User: How can a nanobody grip a site where small alanines lie among acidic side chains on a helix, beside strand and loop residues that mix greasy groups with positive charges? The target is a serine aminopeptidase S33 domain-containing protein from Penicillium, possibly just one domain of it.

Target: MSFGGTVSACSAAVDRRPKAVVMVCPLFSYVQPHKADKAYALLIKDRVSQLRKNEPLSIAPFTPKGDNPIGMGGAGGPGGIEAYNLMKAASELGHTDYRDRLTLQTYQKLAMFRPMEYMNMVKAPVMMIIPELDDISPVSEQREALSRVKGFKREYLAKGKGHLNIATGDGSAEMVAATVDFLEATLEGTLE

Starting nanobody: QVQLQESGGGLVQAGGSLRLSCAASGRTRSILIMGWFRQAPGKEREFVAAIFPRNGFTYDADSVKGRFAISRDNAKNTVYLQMNSLKPEDTAVYYCAAQVRYTTVKEPEDYDYWGQGTQVTVSS

Backbone model:
């Protein structure tokens, strides 16, 4: 799902043991072009500060307005506000393992991650589940990434779904059934 | 590339039963989802039932739940609609449809291939 979807695809680009890859609303863009120069300047300043023995700077991935401070995902859209509210609710539950901030060096590593460039190396069958209304991971980028897969591929368009509600509510049972059908066809060797 | 042929329609008394058949031919291995729709005069085409033929998962419209059952015979590339406890409001042309891509199962615009339809008439 999301970042985990692109990590799975990139692993399958070189690891031949997986029999299939299913990506759910995969995220391909980690720094938006119009924010990149400011983001990189801040990332470098933080790394230099750490060489001077200062603690790493960390930030929340979403503001209350749904914006990502360094341009990860959507900017100011309903999906970003939903993500903020979800993370706030998770933080308020008080679980000691939950973190609501990322270090800037984590964002630096994500900015260098180019999963789009590895999609043509995936040989295993790929199913991509695309939320029609995804404004955190642009639908056009998900489709471009799928178009680069040279092996067997399938799109599932989740109509009326956004980035965060794809696995719940109306239509989610059909999405799960389609996913099971794809996996069974893969194991049977009957993909068409 | 995929052809669908319905059969089994006709005139039946209220409370009776019919079984519709839909035989698929052509590139049948590309079929991912099969569905039944119906259209009464002056009404929009309405979802009845759908099936994933590979795994047998089924979906029924609320209006027919408990009365109609979709099933498959993969050896014959055929799906069936068993219609029980028929009512005059079930009178319609019944269409078989197939998807060769994954998306939602209840929307007519998501189906890529359609049969010609078979008339079901339920008399009182």
């Amino acid at each position: 799902m999301s970042f985990g979807g692109t990590v799975s695809a990139c692993s399958a680009a070189v690891d031949r043991r997986p029999k299939a890859v299913v990506m759910v609303c995969p995220l391909f863009s980690y720094v938006q072009p119009h924010k990149a120069d400011k983001a990189y300047a801040l990332l470098i300043k933080d790394r230099v500060s750490q060489l001077r023995k200062n603690e790493p700077l960390s930030i929340a991935p979403f503001t209350p307005k749904g914006d990502n401070p360094i341009g990860m995902g959507g900017a100011g859209g309903p999906g970003g506000i939903e993500a903020y509210n979800l993370m706030k609710a998770a933080s308020e539950l008080g679980h000691t393992d939950y973190r609501d901030r990322l270090t800037l060096q984590t964002y630096q590593k994500l900015a260098m991650f180019r999963p789009m460039e590895y999609m043509n190396m995936v040989k295993a069958p790929v199913m991509m589940i695309i939320p029609e209304l995804d404004d955190i991971s642009p639908v056009s980028e998900q489709r471009e990434a799928l178009s680069r897969v040279k092996g067997f591929k399938r799109e599932y368009l989740a109509k009326g779904k956004g980035h965060l509600n794809i696995a719940t509510g109306d239509g989610s049972a059909e999405m799960v059934a389609a996913t099971v059908d794809f996996l069974e066809a893969t194991l049977e060797g009957t993909l068409e | 590339q995929v052809q669908l042929q319905e059969s089994g329609g006709g005139l039946v008394q209220a409370g009776g039963s019919l079984r519709l058949s839909c035989a698929a031919s052509g590139r049948t291995r590309s079929i991912l989802i099969m569905g039944w729709f119906r259209q009464a005069p002056g009404k929009e085409r309405e979802f009845v039932a759908a099936i994933f033929p590979r795994n047998g998962f089924t979906y029924d419209a609320d209006s027919v739940k408990g009365r109609f059952a979709i099933s498959r015979d993969n050896a014959k590339n055929t799906v069936y609609l068993q219609m029980n406890s028929l009512k005059p409001e079930d009178t319609a042309v019944y269409y078989c449809a197939a998807q060769v891509r994954y998306t939602t199962v209840k929307e007519p615009e998501d189906y890529d291939y359609w049969g010609q339809g078979t008339q079901v008439t339920v008399s009182s």

Model: The problem is to cover nonpolar surface without stranding charges away from water or a partner. Every verdict on binding here, like every structure, is computed rather than measured. Residues are numbered sequentially along each chain, with no antibody scheme.

User: What do E107Y and D110E do in the binder's CDR3?

Model: The predicted effect is positive, and this variant becomes the best design so far. E107 has no stable partner, whereas Y107 rests against target K159. E110 keeps the salt bridge that D110 makes to that lysine. Binder E109 gains another, and T104 hydrogen-bonds to the lysine's backbone. Enclosing K159 more fully probably helps, though neither mutation is tested alone.

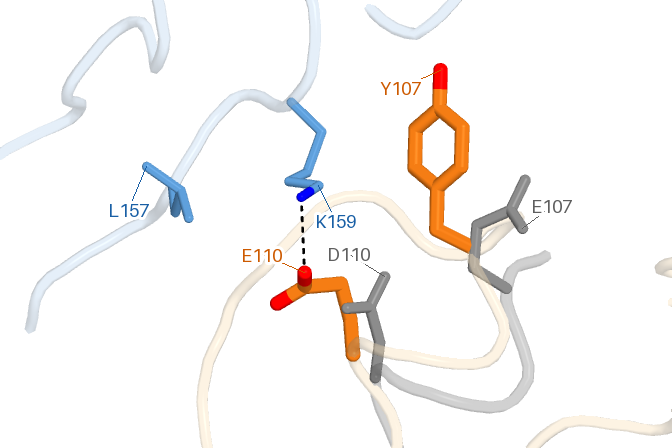
D110E and E107Y near target L157 and K159, with old side chains gray, new ones orange and target residues blue. Throughout, dashed lines are the polar contacts of just the one model drawn; a bond that most other predictions lack is treated as absent in the text.

User: What about F52Y and R54Y in CDR2?

Model: Their predicted effect is strongly negative, so both are dropped. Binder F52 covers target A177, A178 and D181, while R54 forms salt bridges with target D181 and E188. The variant cannot be placed reliably. Plausibly it suffers from losing a positive charge beside those acids and bringing a hydroxyl to the alanines.

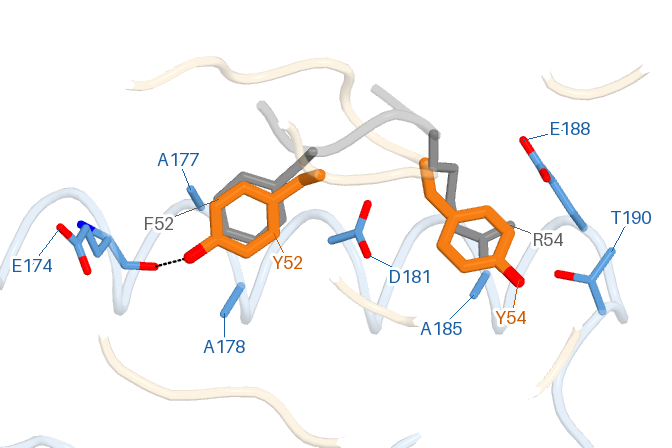
F52Y and R54Y with target A177, A178, D181 and E188.

User: And F57K with E110R?

Model: This pair also has a strongly negative predicted effect and is discarded. Binder F57 lies against target A177 and V180, and E110 pairs with target K159. No dependable complex emerges, but the chemistry suggests two costs: a charge on a nonpolar patch, and an arginine repelling the lysine.

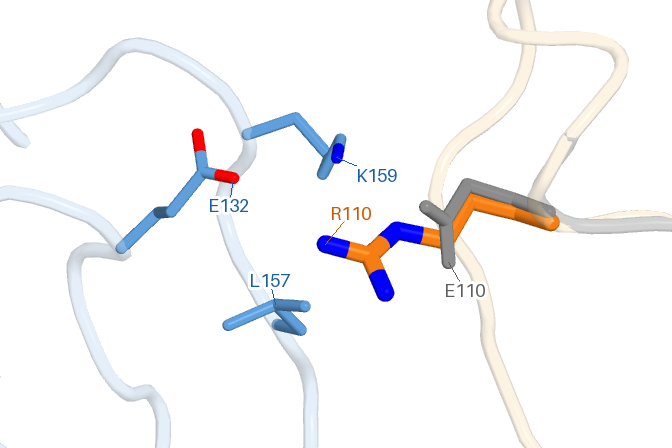
E110R laid onto the earlier design's pose, near target E132, L157 and K159.

User: How do F52L and Y59M fare?

Model: They have a positive predicted effect and join the best design so far. L52 still covers target A177 and A178 but no longer reaches D181. M59 keeps only target E174, giving up the tyrosine's contacts with A173 and A177, including a hydrogen bond. Binder F57 and V105 gain interactions with E174, while R54 loses its links to target E188 and T190, and K106 its bridge to target D170. Slimmer side chains may let the binder settle better against the helix.

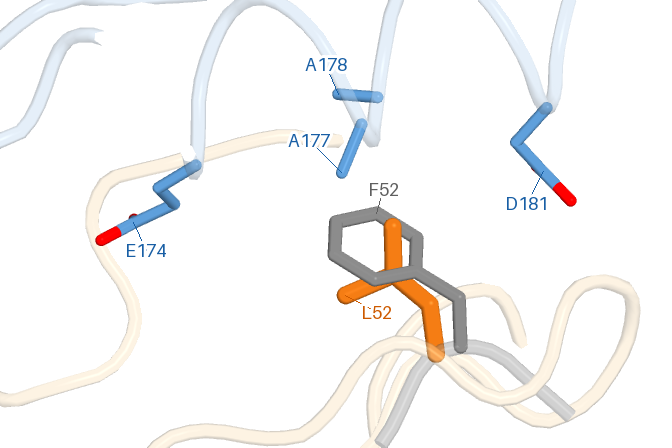
F52L beside target E174, A177, A178 and D181.

User: What happens with L52Q and R54Q?

Model: The predicted effect is sharply negative, and neither is kept. The binding geometry becomes uncertain. Glutamine is polar but neutral, so it probably replaces neither leucine's greasy contact with the target alanines nor arginine's salt bridge to target D181.

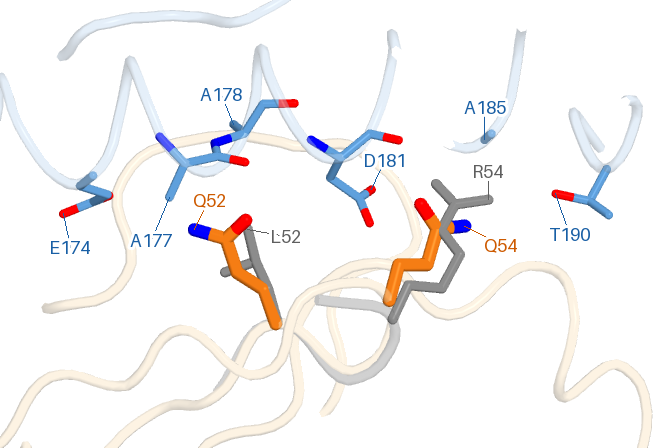
L52Q and R54Q superimposed on the earlier pose, with target A177, A178 and D181.

User: Back in CDR3, what about T104H and E109R?

Model: The variant is set aside, with a strongly negative predicted effect. Both original residues hold target K159, T104 by its backbone and E109 by its charge. The new contacts are unresolved, but histidine may fit poorly in threonine's space, and arginine would turn attraction into repulsion.

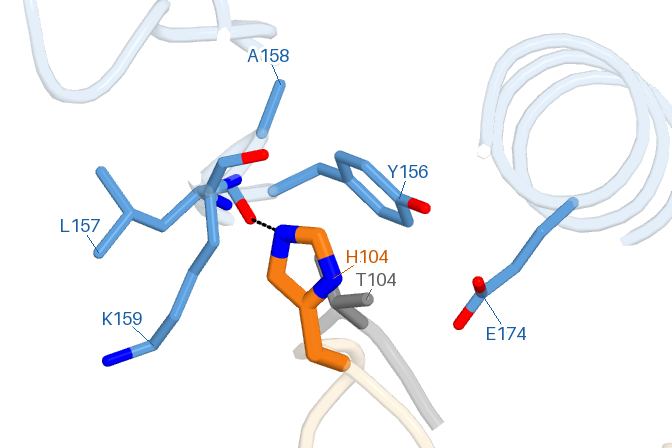
T104H among target Y156, L157, A158, K159 and E174.

User: What do L52Y and T103M give?

Model: A large negative predicted effect, so the best design so far stands. L52 sits on the target alanines, while T103 only grazes the region around target L157. Either larger side chain could crowd the interface, but without a trustworthy model the cause stays open.

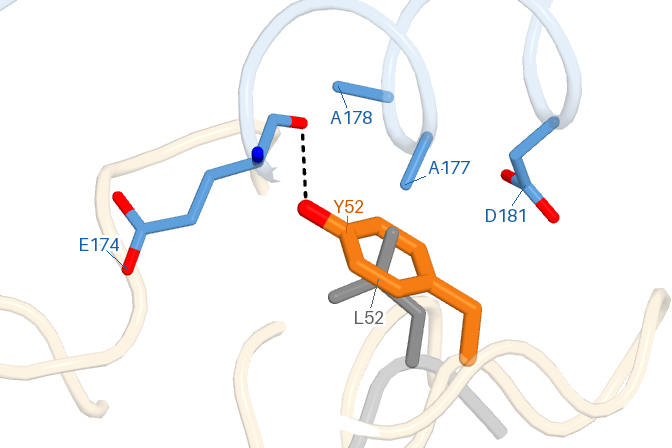
L52Y with target E174, A177, A178 and D181.

User: And if L52Y comes with E110D instead?

Model: The predicted effect is negative, though less severe, and the pair is dropped. Y52 retains the alanine contacts and reaches target D181. D110 keeps the salt bridge to target K159 but no longer nestles against it, and binder T104 loses its hydrogen bond there. Although R54 regains target E188, binder F57 leaves target E174. A bulkier residue 52, a looser hold on K159, or both could be responsible.

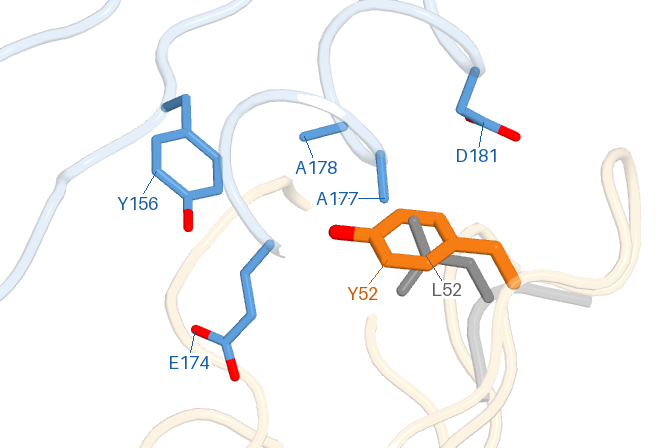
L52Y near target Y156, A177, A178 and D181.

User: What follows from Y102P and T104A?

Model: Their predicted effect is negative, and they are not carried forward. Binder Y102 spans target M127, R154, Y156, A178, D181 and F182, hydrogen-bonding to D181. Proline reaches only R154 and Y156. A104 still touches target K159 but lacks the hydroxyl to bond with its backbone. New contacts from binder L32 and R54 apparently fail to compensate.

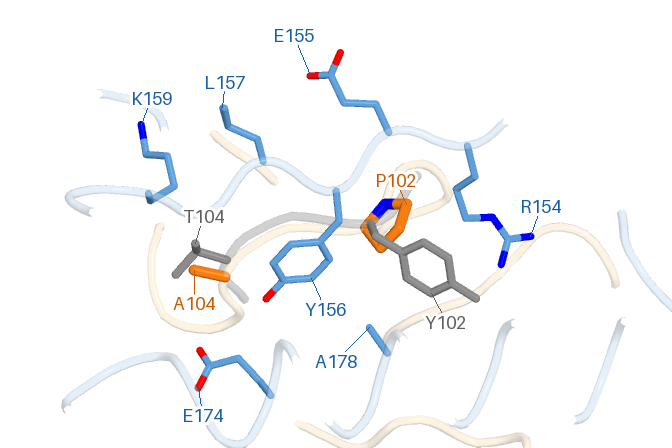
Y102P and T104A with target R154, Y156, K159 and A178.

User: How about Q99K, V100A and K106A?

Model: Here the predicted effect is positive, making this the best design so far. None of these positions touches the target consistently, before or after. Binder T103 gains contact with target L157, so CDR3 may sit better along the strand, but the contacts do not really explain the gain.

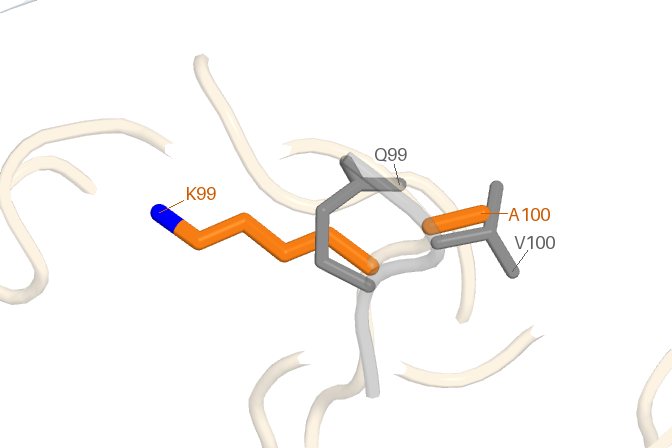
Q99K and V100A, with no target residue close enough to draw.

User: What do T104S and Y107S do?

Model: They have a strongly negative predicted effect and are rejected. T104 hydrogen-bonds to the backbones of target L157 and K159. S104 still touches K159 but makes neither bond, despite its hydroxyl. S107 merely brushes the lysine that Y107 lies against, and binder Y102 loses its backbone bond to L157. Threonine's branched shape, tyrosine's ring, or both may keep the loop aligned with the strand.

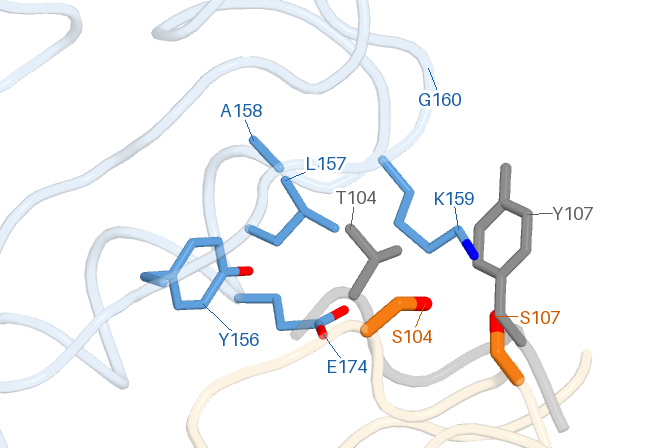
T104S and Y107S beside target L157, A158, K159 and G160.

User: What about R29Q and S30R in CDR1, together with T103S?

Model: The predicted effect is roughly neutral, so nothing is adopted. Q29 loses arginine's salt bridge to target E192, R30 finds no lasting partner, and S103 touches target L157 as threonine does. This suggests that the bridge to the end of the target chain matters little.

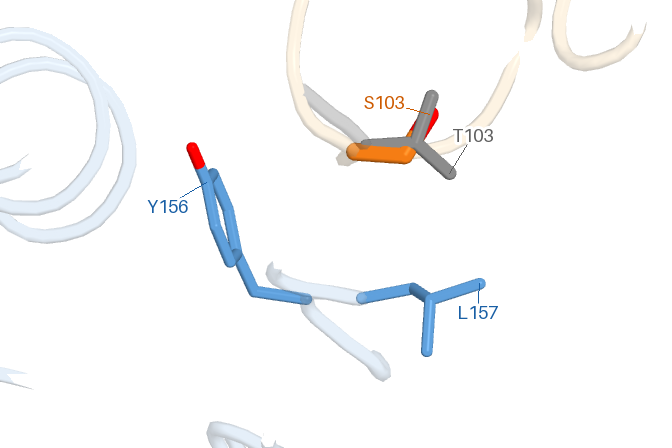
T103S next to target Y156 and L157.

User: And L52K, N55D and T104E?

Model: Strongly negative in the prediction, so all are discarded. The variant has no well-defined placement. Each mutation adds charge where a neutral residue serves: L52 on the alanines, N55 bonding to the backbone of target A177, and T104 along the backbone of target L157 and K159. Burying those charges is probably costly.

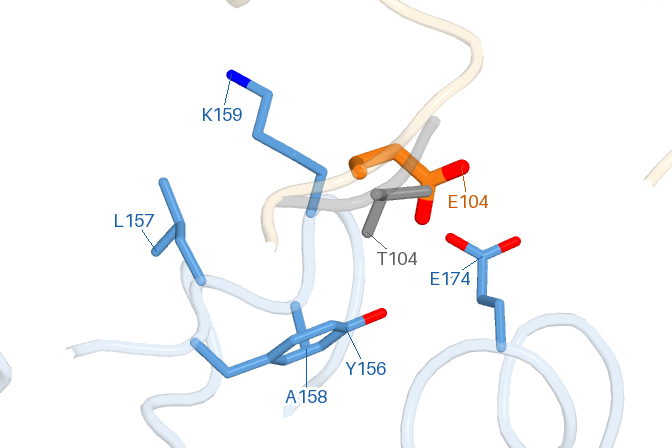
T104E overlaid on the earlier pose, with target L157, K159 and E174.

User: How does a variant with R29N, R54M and T104K compare?

Model: Its predicted effect is heavily negative, and the best design so far is unchanged. The mutations remove the charges that pair with target E192 and D181, and put a long lysine in threonine's place. No reliable structure results. Since an earlier variant tolerates losing R29, positions 54 and 104 are the likelier causes.

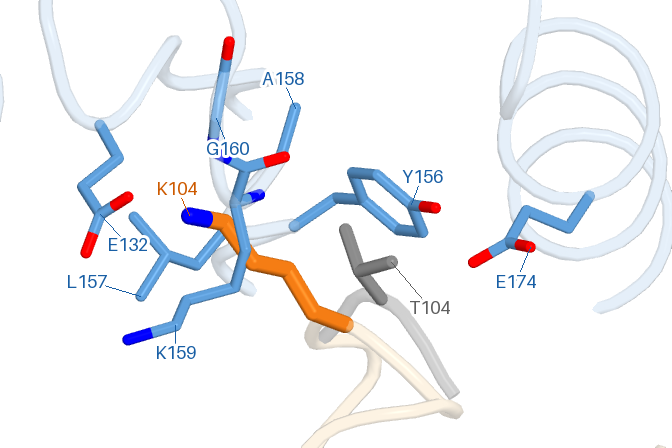
T104K placed on the earlier pose, near target Y156, L157, K159 and E174.

User: What about N55L, Y102G and T103S?

Model: These are dropped too, with a strongly negative predicted effect. How the variant would dock is unclear. Leucine cannot make asparagine's side-chain hydrogen bond to target A177, and glycine removes the ring linking the target's strand and helix. T103S appears in a neutral variant, so it is less suspect.

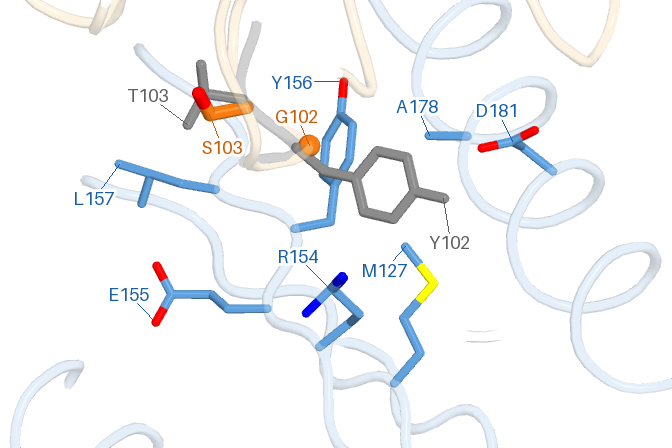
Y102G and T103S laid onto the earlier pose, with target M127, R154, Y156, L157 and D181.

User: And R29Y with F57Y?

Model: The predicted effect is about neutral, and neither is kept. Y29 touches target E192 without the salt bridge. Y57 retains target E174 and A177 but loses A173, so an extra hydroxyl seems tolerable here.

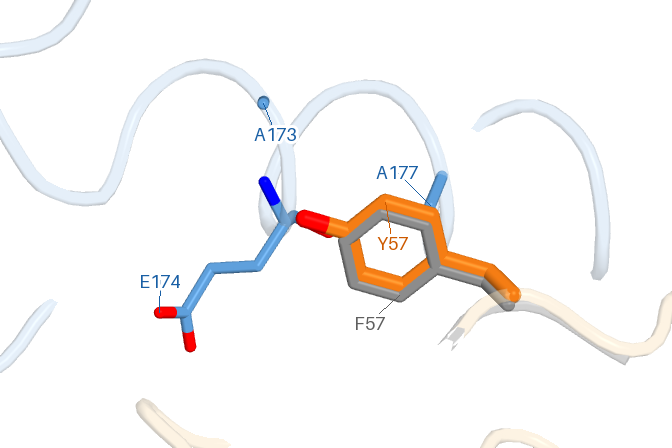
F57Y beside target A173, E174 and A177.

User: Which design is best overall?

Model: The one carrying F52L, Y59M, Q99K, V100A, K106A, E107Y and D110E. Its predicted binding is far better than the starting design's, and its interface is modelled with confidence.

Final nanobody: QVQLQESGGGLVQAGGSLRLSCAASGRTRSILIMGWFRQAPGKEREFVAAILPRNGFTMDADSVKGRFAISRDNAKNTVYLQMNSLKPEDTAVYYCAAKARYTTVAYPEEYDYWGQGTQVTVSS

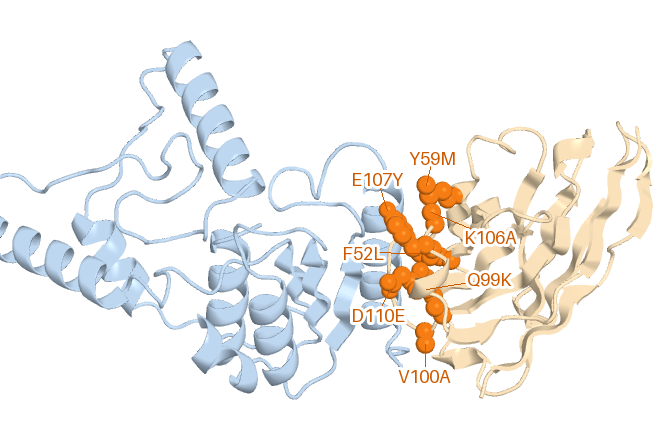
The whole final complex, with the target pale blue, the binder pale orange and side chains that differ from the start as orange spheres.

User: So what does this target want from a binder?

Model: The mutations come in groups, so individual roles are inferences. In CDR3, the predictions favor a large aromatic, Y102, spanning strand and helix and hydrogen-bonding to target D181. They also favor T104 along the backbone of target L157 and K159, with the ring of Y107 and the acids E109 and E110 surrounding that lysine.

In CDR2, they favor a compact hydrophobe, L52, over target A177 and A178, a positive R54 at target D181, and a neutral hydrogen-bond donor at 55. An aromatic at 57 and methionine at 59 cover the helix near target E174, while binder position 29 looks permissive. The predictions argue against tyrosine or polar side chains at 52, removing the charge at 54, shrinking Y102, replacing T104, and putting positive charges at 109 or 110, where they would face target K159.